The binder, a nanobody, covers a mostly helical surface on the D-alanyl carrier protein of Bacillus mycoides, where a hydrophobic patch lies between acidic residues.

Target sequence: MAEFKEQVLDILEEVCENDIVKENLDVQLFEEGILDSFAVVSLLVEFQERLEIEVSISDFDRDEWATPNMVIKKLEEIR

Starting nanobody: DVQLVESGGGSVQAGGSLRLSCAASGRPVSTLTMAWFRQAPGKEREFVVAIIVSLDIASYADSVKGRFTISVDNAKDTVYLQMNSLKPEDTAVYYCAAAPVPSKRIGKYAYWGLGTQVTVSS

Co-folded model of the target and the binder:
């Protein structure tokens, strides 16, 4: 069974099509252009389909969800 | 259950323009993510652009940003790709594709057209 952190990172890498999200868990996803509006929608759908966690687009704050570590932490708080 | 038919391909000189059309049937395009992919000879099929039709949110490959524009006519269930400032490296077969969920990943696209050839000569 995959660890929750590994599942989240797999989703991030697949949606972003960039393995830096696994290499630097503090990379700035929006400031570095890794995530755009299209990718955020993709990410939220994947979270619901693969993790069974629903996150509304209004709750996805660019400042609070800015790095892979922060995404993991936020999802752990919601699950 | 979703059929996609591309048209509008052809040959142009570098710097020219072409407009591709993709007529969809089976489901309203407003329920889909619509995309264009392209495949040059000897290369793998690559992402060009996708649009989440219901949200009007599009994302372009870096190589085409500022030159290509995707648009949608919901009444006709037709997607367009306006290609300006064409370069020889844009030469490829262009495929219209559709997915039930937003994605740039080729494997998420369940519905495909047969493709239309675009040739850009120097």
């Amino acid at each position: 069974m995959a660890e929750f952190k590994e599942q989240v990172l797999d989703i991030l890498e697949e949606v972003c099509e960039n393995d830096i999200v696994k290499e630097n868990l503090d990379v700035q996803l929006f400031e570095e252009g890794i995530l755009d509006s299209f990718a955020v929608v993709s990410l939220l759908v994947e979270f619901q389909e693969r993790l069974e966690i629903e996150v509304s687009i209004s709750d996805f704050d660019r400042d609070e969800w800015a790095t892979p570590n922060m995404v993991i932490k936020k999802l752990e708080e919601i699950r | 259950d979703v059929q996609l038919v591309e048209s509008g391909g052809g040959s142009v000189q570098a710097g020219g323009s072409l407009r591709l059309s993709c007529a969809a049937s089976g489901r309203p395009v407003s329920t889909l993510t619509m995309a264009w992919f392209r495949q040059a000879p000897g290369k793998e099929r690559e992402f060009v652009v996708a649009i989440i039709v219901s949200l009007d949110i599009a994302s372009y490959a870096d190589s085409v940003k500022g030159r290509f524009t995707i648009s949608v006519d919901n009444a006709k269930d037709t997607v367009y790709l306006q290609m300006n400032s064409l370069k020889p490296e844009d030469t490829a077969v262009y495929y219209c594709a559709a997915a039930p969920v937003p994605s740039k990943r080729i494997g998420k696209y369940a519905y495909w057209g047969l493709g239309t050839q675009v040739t850009v000569s120097s």

The target's patch comprises F38, V41 and V45, with E14, E17, D36, E46 and E49 around it. The nanobody meets it through position 33 in CDR1, positions 50 to 59 in CDR2 and positions 101 to 108 in CDR3, numbered sequentially rather than by an antibody scheme. Every structure and binding outcome here is computed, and none is measured. Each step mutates the incumbent, the best binder so far.

## Step 1: V101K

The binder's V101 rests against target V45. For V101K, the prediction is that binding improves. The lysine forms salt bridges with target E46 and E49, and binder R105 gains a backbone hydrogen bond to target E17. A long, positive side chain probably suits this acidic edge better than a short hydrophobic one. The variant becomes the incumbent.

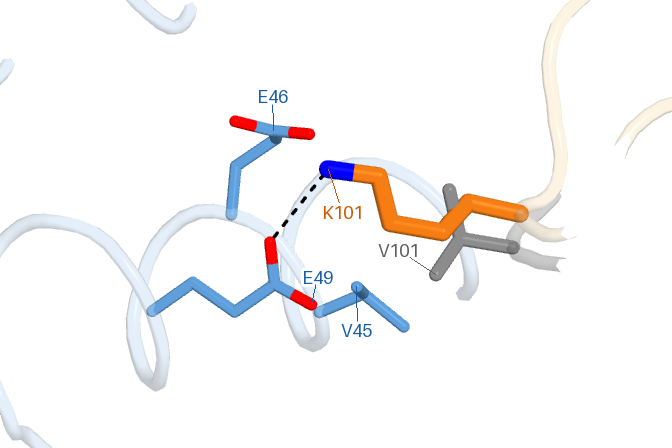
V101K beside target V45, E46 and E49, with the old side chain gray, the new one orange and target residues blue. Throughout, dashed lines are the polar contacts of just the one model drawn; the text counts only contacts that most of the models share.

## Step 2: S59T, K104R, R105D

Binder S59 hydrogen-bonds to target D36, K104 forms a salt bridge with it, and both lie against target F38. Binder R105 contacts target E14 and E17, making a salt bridge and a backbone hydrogen bond to the latter. With S59T, K104R and R105D, the binder is predicted to bind more avidly.

T59 keeps the serine's contacts and binder K101 now reaches target V45, but R104 only grazes E17 and F38, and D105 only grazes E17. The lost salt bridges make the gain hard to explain, and this step alone cannot assign credit. All three mutations are carried forward.

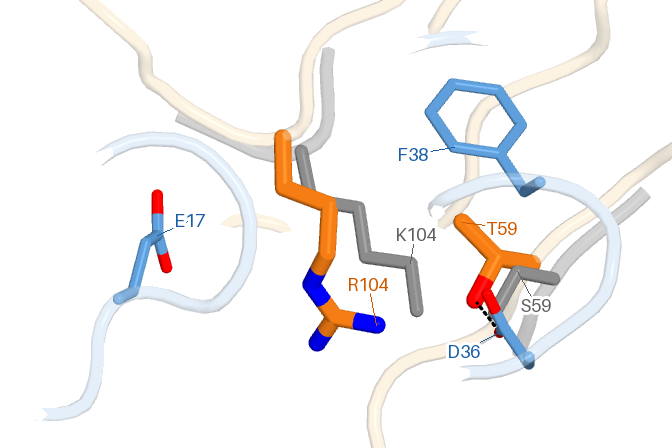
S59T and K104R with target E17, D36 and F38.

## Step 3: A50G, L55V, S103P

Binder A50 sits against target F38, L55 meets V41, and S103 brushes F38. Together, A50G, L55V and S103P render the binder far less potent in the prediction. No reliable bound arrangement emerges. Trimming two hydrophobic contacts and constraining CDR3 could each do harm, but their effects cannot be separated. The incumbent stays.

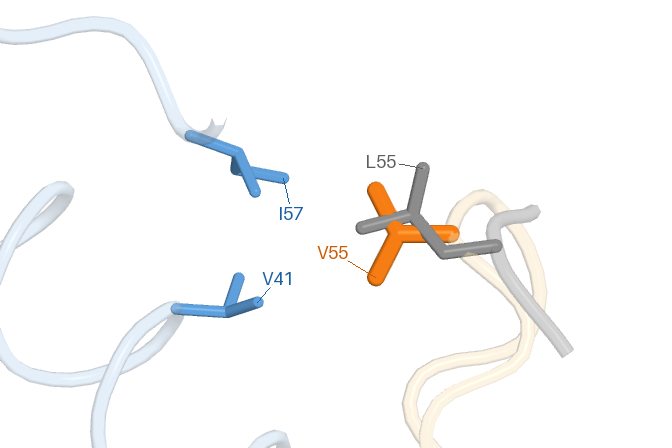
L55V, laid onto the incumbent's pose, with target V41 and I57.

## Step 4: T33R, I52Q, S103A

Binder T33 and I52 both press on target F38, I52 also meets V41, and S103 lies at the fringe of F38. Carrying T33R, I52Q and S103A, the binder is expected to be much weaker than the incumbent. The model cannot place it with confidence. Charged and polar groups may fit poorly on the hydrophobic patch, though no single mutation can be blamed. The set is dropped.

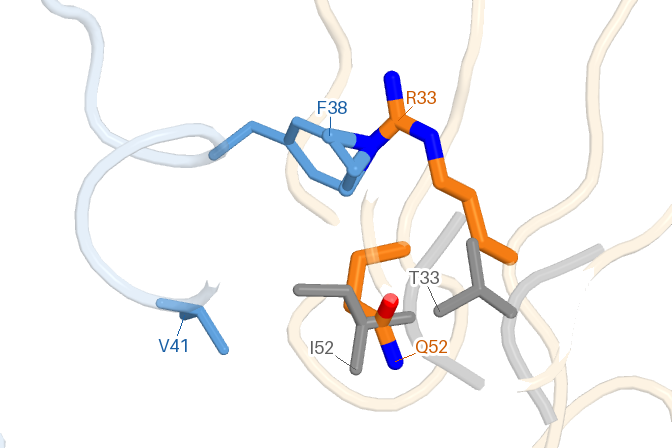
I52Q and T33R with target F38 and V41.

## Step 5: S103Y

Binder S103 makes only glancing contact with target F38. Predicted binding strength for the S103Y variant is lower than for the incumbent. The tyrosine skims target F38, S42 and E46 without settling on any, so it seems to add bulk without useful packing. Serine stays.

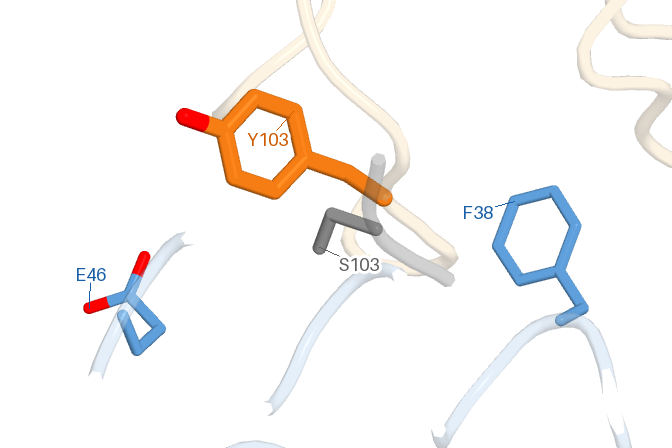
S103Y with target F38 and E46.

## Step 6: T59S, K101R, D105R

Binder T59 contacts target D36 and F38, K101 lies along V45 and bridges to E46 and E49, and D105 grazes E17. When T59S, K101R and D105R are combined, modelled binding worsens.

S59 keeps the threonine's contacts, R105 meets E14 and E17, and binder R104 settles against F38. R101, however, holds only E49. Losing V45 and E46 may contribute, but the three mutations share the result, and none is kept.

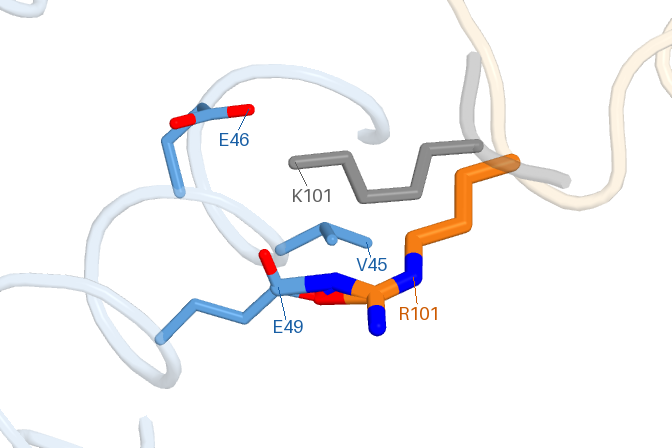
K101R with target V45, E46 and E49.

## Step 7: G107E

Binder G107 has no lasting contact with the target. With G107E, the binder is predicted to bind about as before. The glutamate finds no steady partner either, which probably explains why an acid is tolerated here despite the acidic target. The incumbent is unchanged.

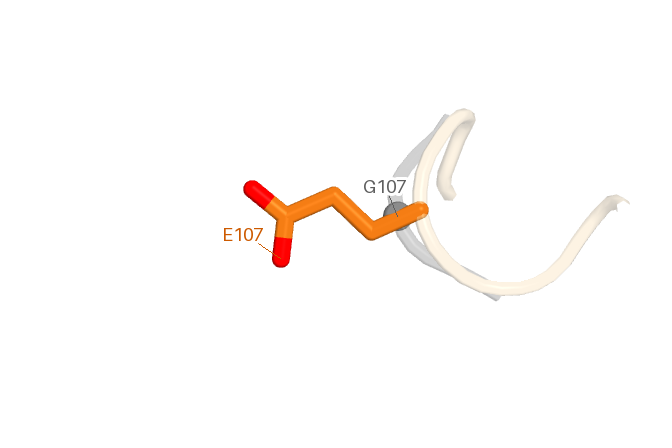
G107E, with no target residue near enough to be drawn.

## Step 8: T59I

Binder T59 hydrogen-bonds to target D36 while leaning on F38. T59I leaves the binder far less potent in the model, with no dependable placement on the target. Isoleucine keeps the branched shape but is larger and lacks the hydroxyl, so a lost bond to D36, perhaps with crowding, is the likely cause. Threonine stays.

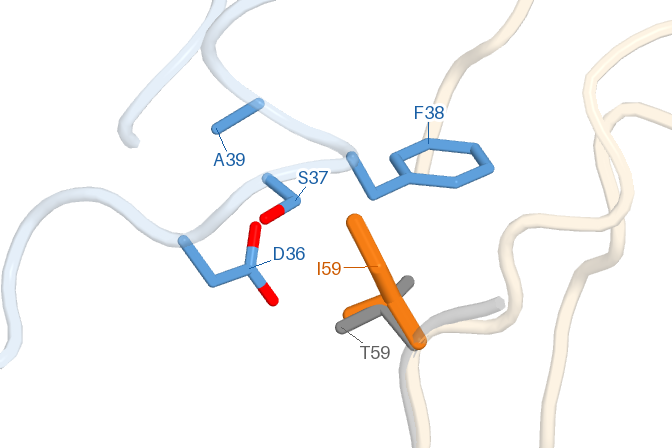
T59I, laid onto the incumbent's pose, with target D36, S37, F38 and A39.

## Step 9: A50V

The methyl group of binder A50 touches target F38. Carrying A50V, the binder is predicted to be much weaker than the incumbent. Valine still meets F38, but binder T33 no longer does. The space around the ring appears tight, so that enlarging one neighbor displaces another. Alanine is retained.

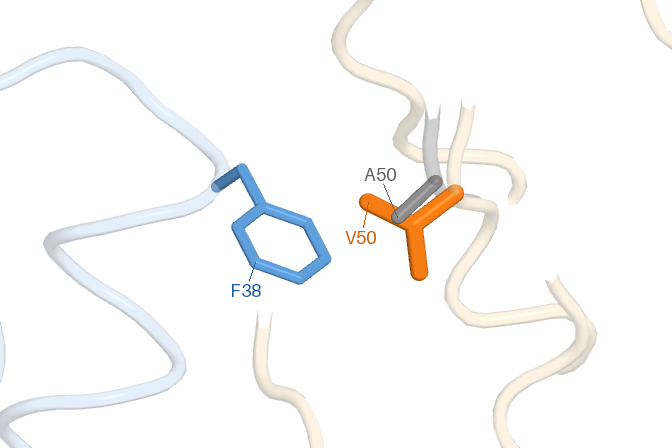
A50V with target F38.

## Step 10: P102A

Binder P102 nestles among target F38, V41, S42 and V45, and its backbone hydrogen-bonds to S42. Computed binding strength for P102A is far below the incumbent's.

Alanine keeps the hydrogen bond and touches F38 and V41, but no longer packs against S42 or V45. Binder L55 leaves V41 and K101 loses its packing on E49; new contacts from R104 to F38 and K108 to E46 do not compensate. The proline ring probably both fills this spot and steadies the loop, and it stays.

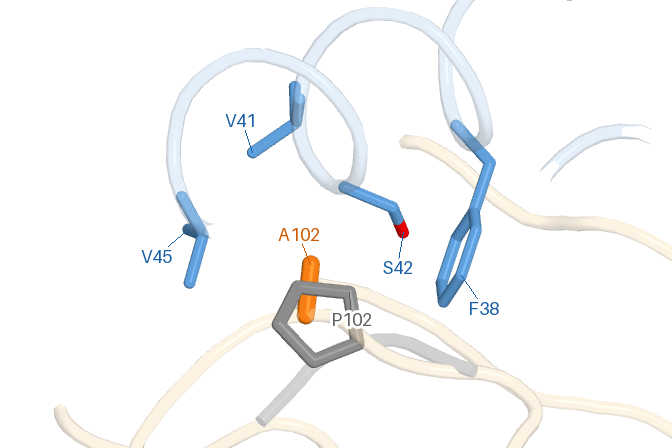
P102A with target F38, V41, S42 and V45.

## Step 11: K101F

Binder K101 lies along target V45 and pairs with E46 and E49. For K101F, predicted binding worsens. Phenylalanine covers V45 but forms neither salt bridge, although binder K108 picks up E46. As with the original valine, hydrophobic contact alone seems to be worth less than lysine's reach to both acids. Lysine stays.

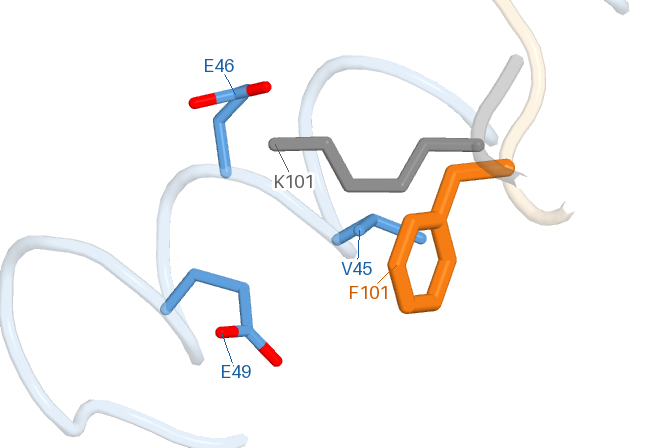
K101F with target V45, E46 and E49.

## Step 12: L55R

Binder L55 rests on target V41. With L55R, the binder is expected to bind far less avidly. Arginine still touches V41, so the contacts do not explain the drop. One possibility is the cost of placing an unpaired charge beside a hydrophobic residue. Leucine is kept.

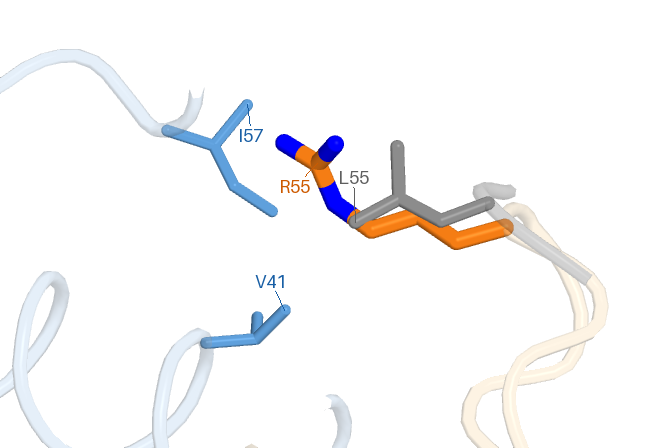
L55R with target V41 and I57.

## Step 13: R104M

Binder R104 only skims target E17 and F38. R104M renders the binder far less potent in the prediction, and no trustworthy complex results. Such light contacts cannot account for this. Arginine may supply general attraction to the acidic surface or support the shape of CDR3, and it remains in place.

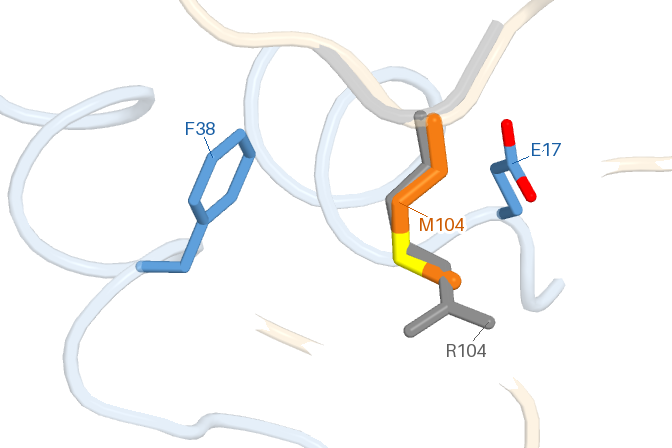
R104M, laid onto the incumbent's pose, with target E17 and F38.

## Step 14: L55E, S103P, R104Y

Binder L55 meets target V41, S103 brushes F38, and R104 brushes E17 and F38. Carrying L55E, S103P and R104Y, the binder is modelled as much weaker than the incumbent. Its position on the target is unresolved. Adding an acid and removing a positive charge plausibly suit this surface poorly, but the proline may also matter. All three are discarded.

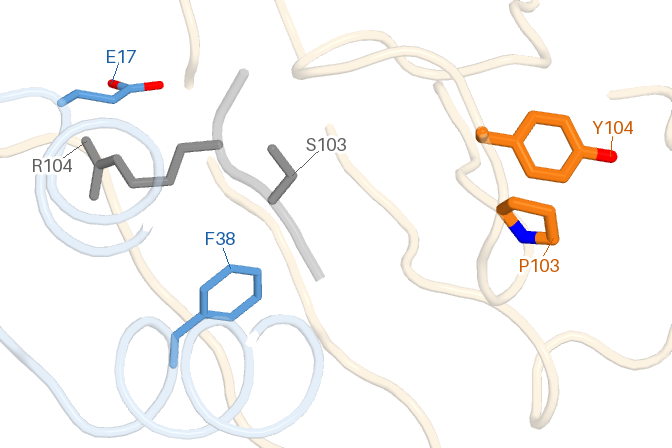
R104Y and S103P, laid onto the incumbent's pose, with target E17 and F38.

## Step 15: T59S

Binder T59 offers a hydroxyl to target D36 and lies against F38. Predicted binding strength for T59S is lower than for the incumbent. Serine keeps both contacts, while binder R104 gains packing on F38 and K101 loses it on E49. Threonine's methyl group may give a snugger fit or hold the hydroxyl in position. This isolated reversal suggests that S59T contributes to the gain in step 2, and threonine stays.

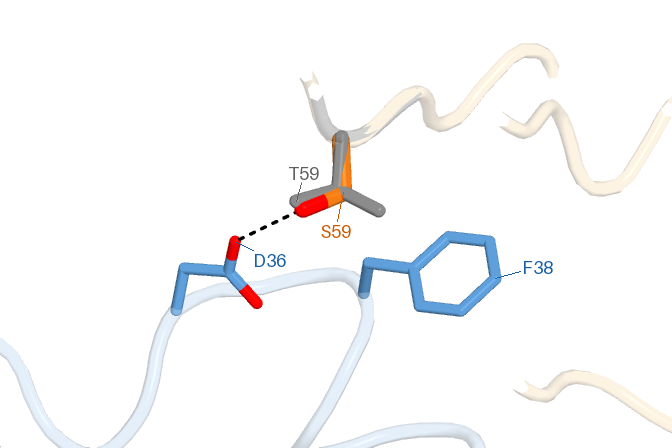
T59S with target D36 and F38.

## Step 16: P102H

Binder P102 contacts target F38, V41, S42 and V45. With P102H, computed binding worsens sharply, and the model finds no convincing way to seat the binder. Histidine is probably too bulky and polar here and, like alanine, lacks proline's backbone constraint. Proline is retained.

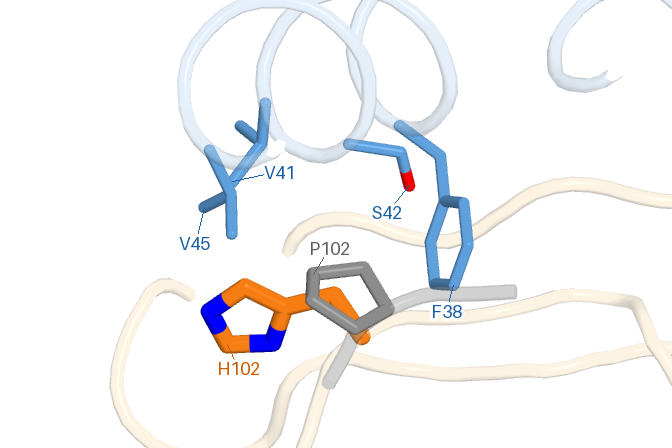
P102H with target F38, V41, S42 and V45.

## Step 17: S103W

Binder S103 has just its faint contact with target F38. With S103W, the binder is predicted to bind more avidly. Tryptophan lies against target E14, V15 and E46, and binder D105 gains a backbone hydrogen bond to target E17. Since tyrosine fares worse than serine, aromatic character alone is not enough; the broader indole seems to reach a surface that tyrosine misses. The variant becomes the incumbent.

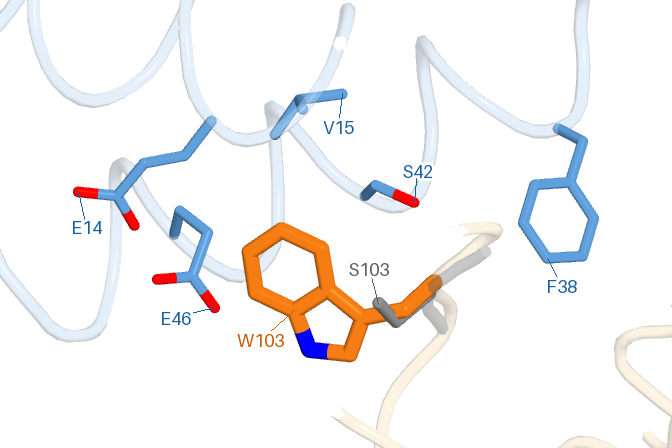
S103W with target E14, V15, F38, S42 and E46.

## What the target favors

The best design overall carries S59T, V101K, S103W, K104R and R105D. It is predicted to bind far better than the starting nanobody, through a confidently modelled interface.

Final nanobody: DVQLVESGGGSVQAGGSLRLSCAASGRPVSTLTMAWFRQAPGKEREFVVAIIVSLDIATYADSVKGRFTISVDNAKDTVYLQMNSLKPEDTAVYYCAAAPKPWRDIGKYAYWGLGTQVTVSS

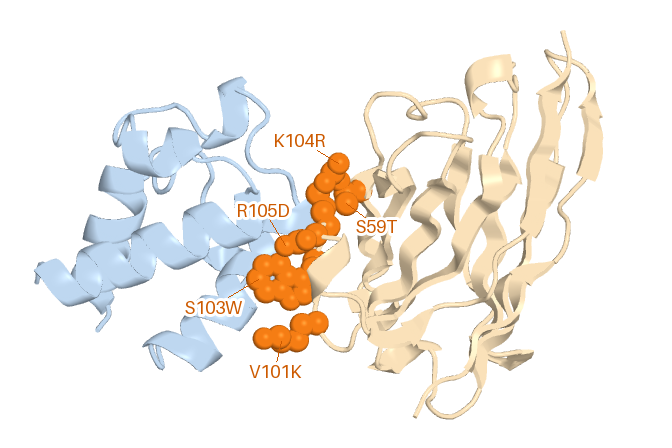
The final complex, with the target pale blue, the binder pale orange and side chains that differ from the start as orange spheres.

The predictions favor a close, largely nonpolar fit around target F38 and V41, supplied by binder T33, A50, I52, L55, I57 and P102. Single mutations support a small residue at 50, leucine over arginine at 55 and proline at 102. Binder positions 33 and 52 change only in combination, and 57 is untested.

Around that core, the predictions favor threonine at binder position 59 for target D36, lysine at 101 for E46 and E49, and tryptophan at 103 for E14, V15 and E46. Arginine at 104 is worth keeping, though its contacts do not show why. D105 is less certain: it is never tested alone, and while its backbone bonds to target E17, its side chain brings a like charge close to that residue.

The changes to avoid, on these predictions, are crowding F38, putting charge against V41, replacing the proline, removing the hydroxyl at 59, and trading the positive residues at 101 or 104 for hydrophobic ones.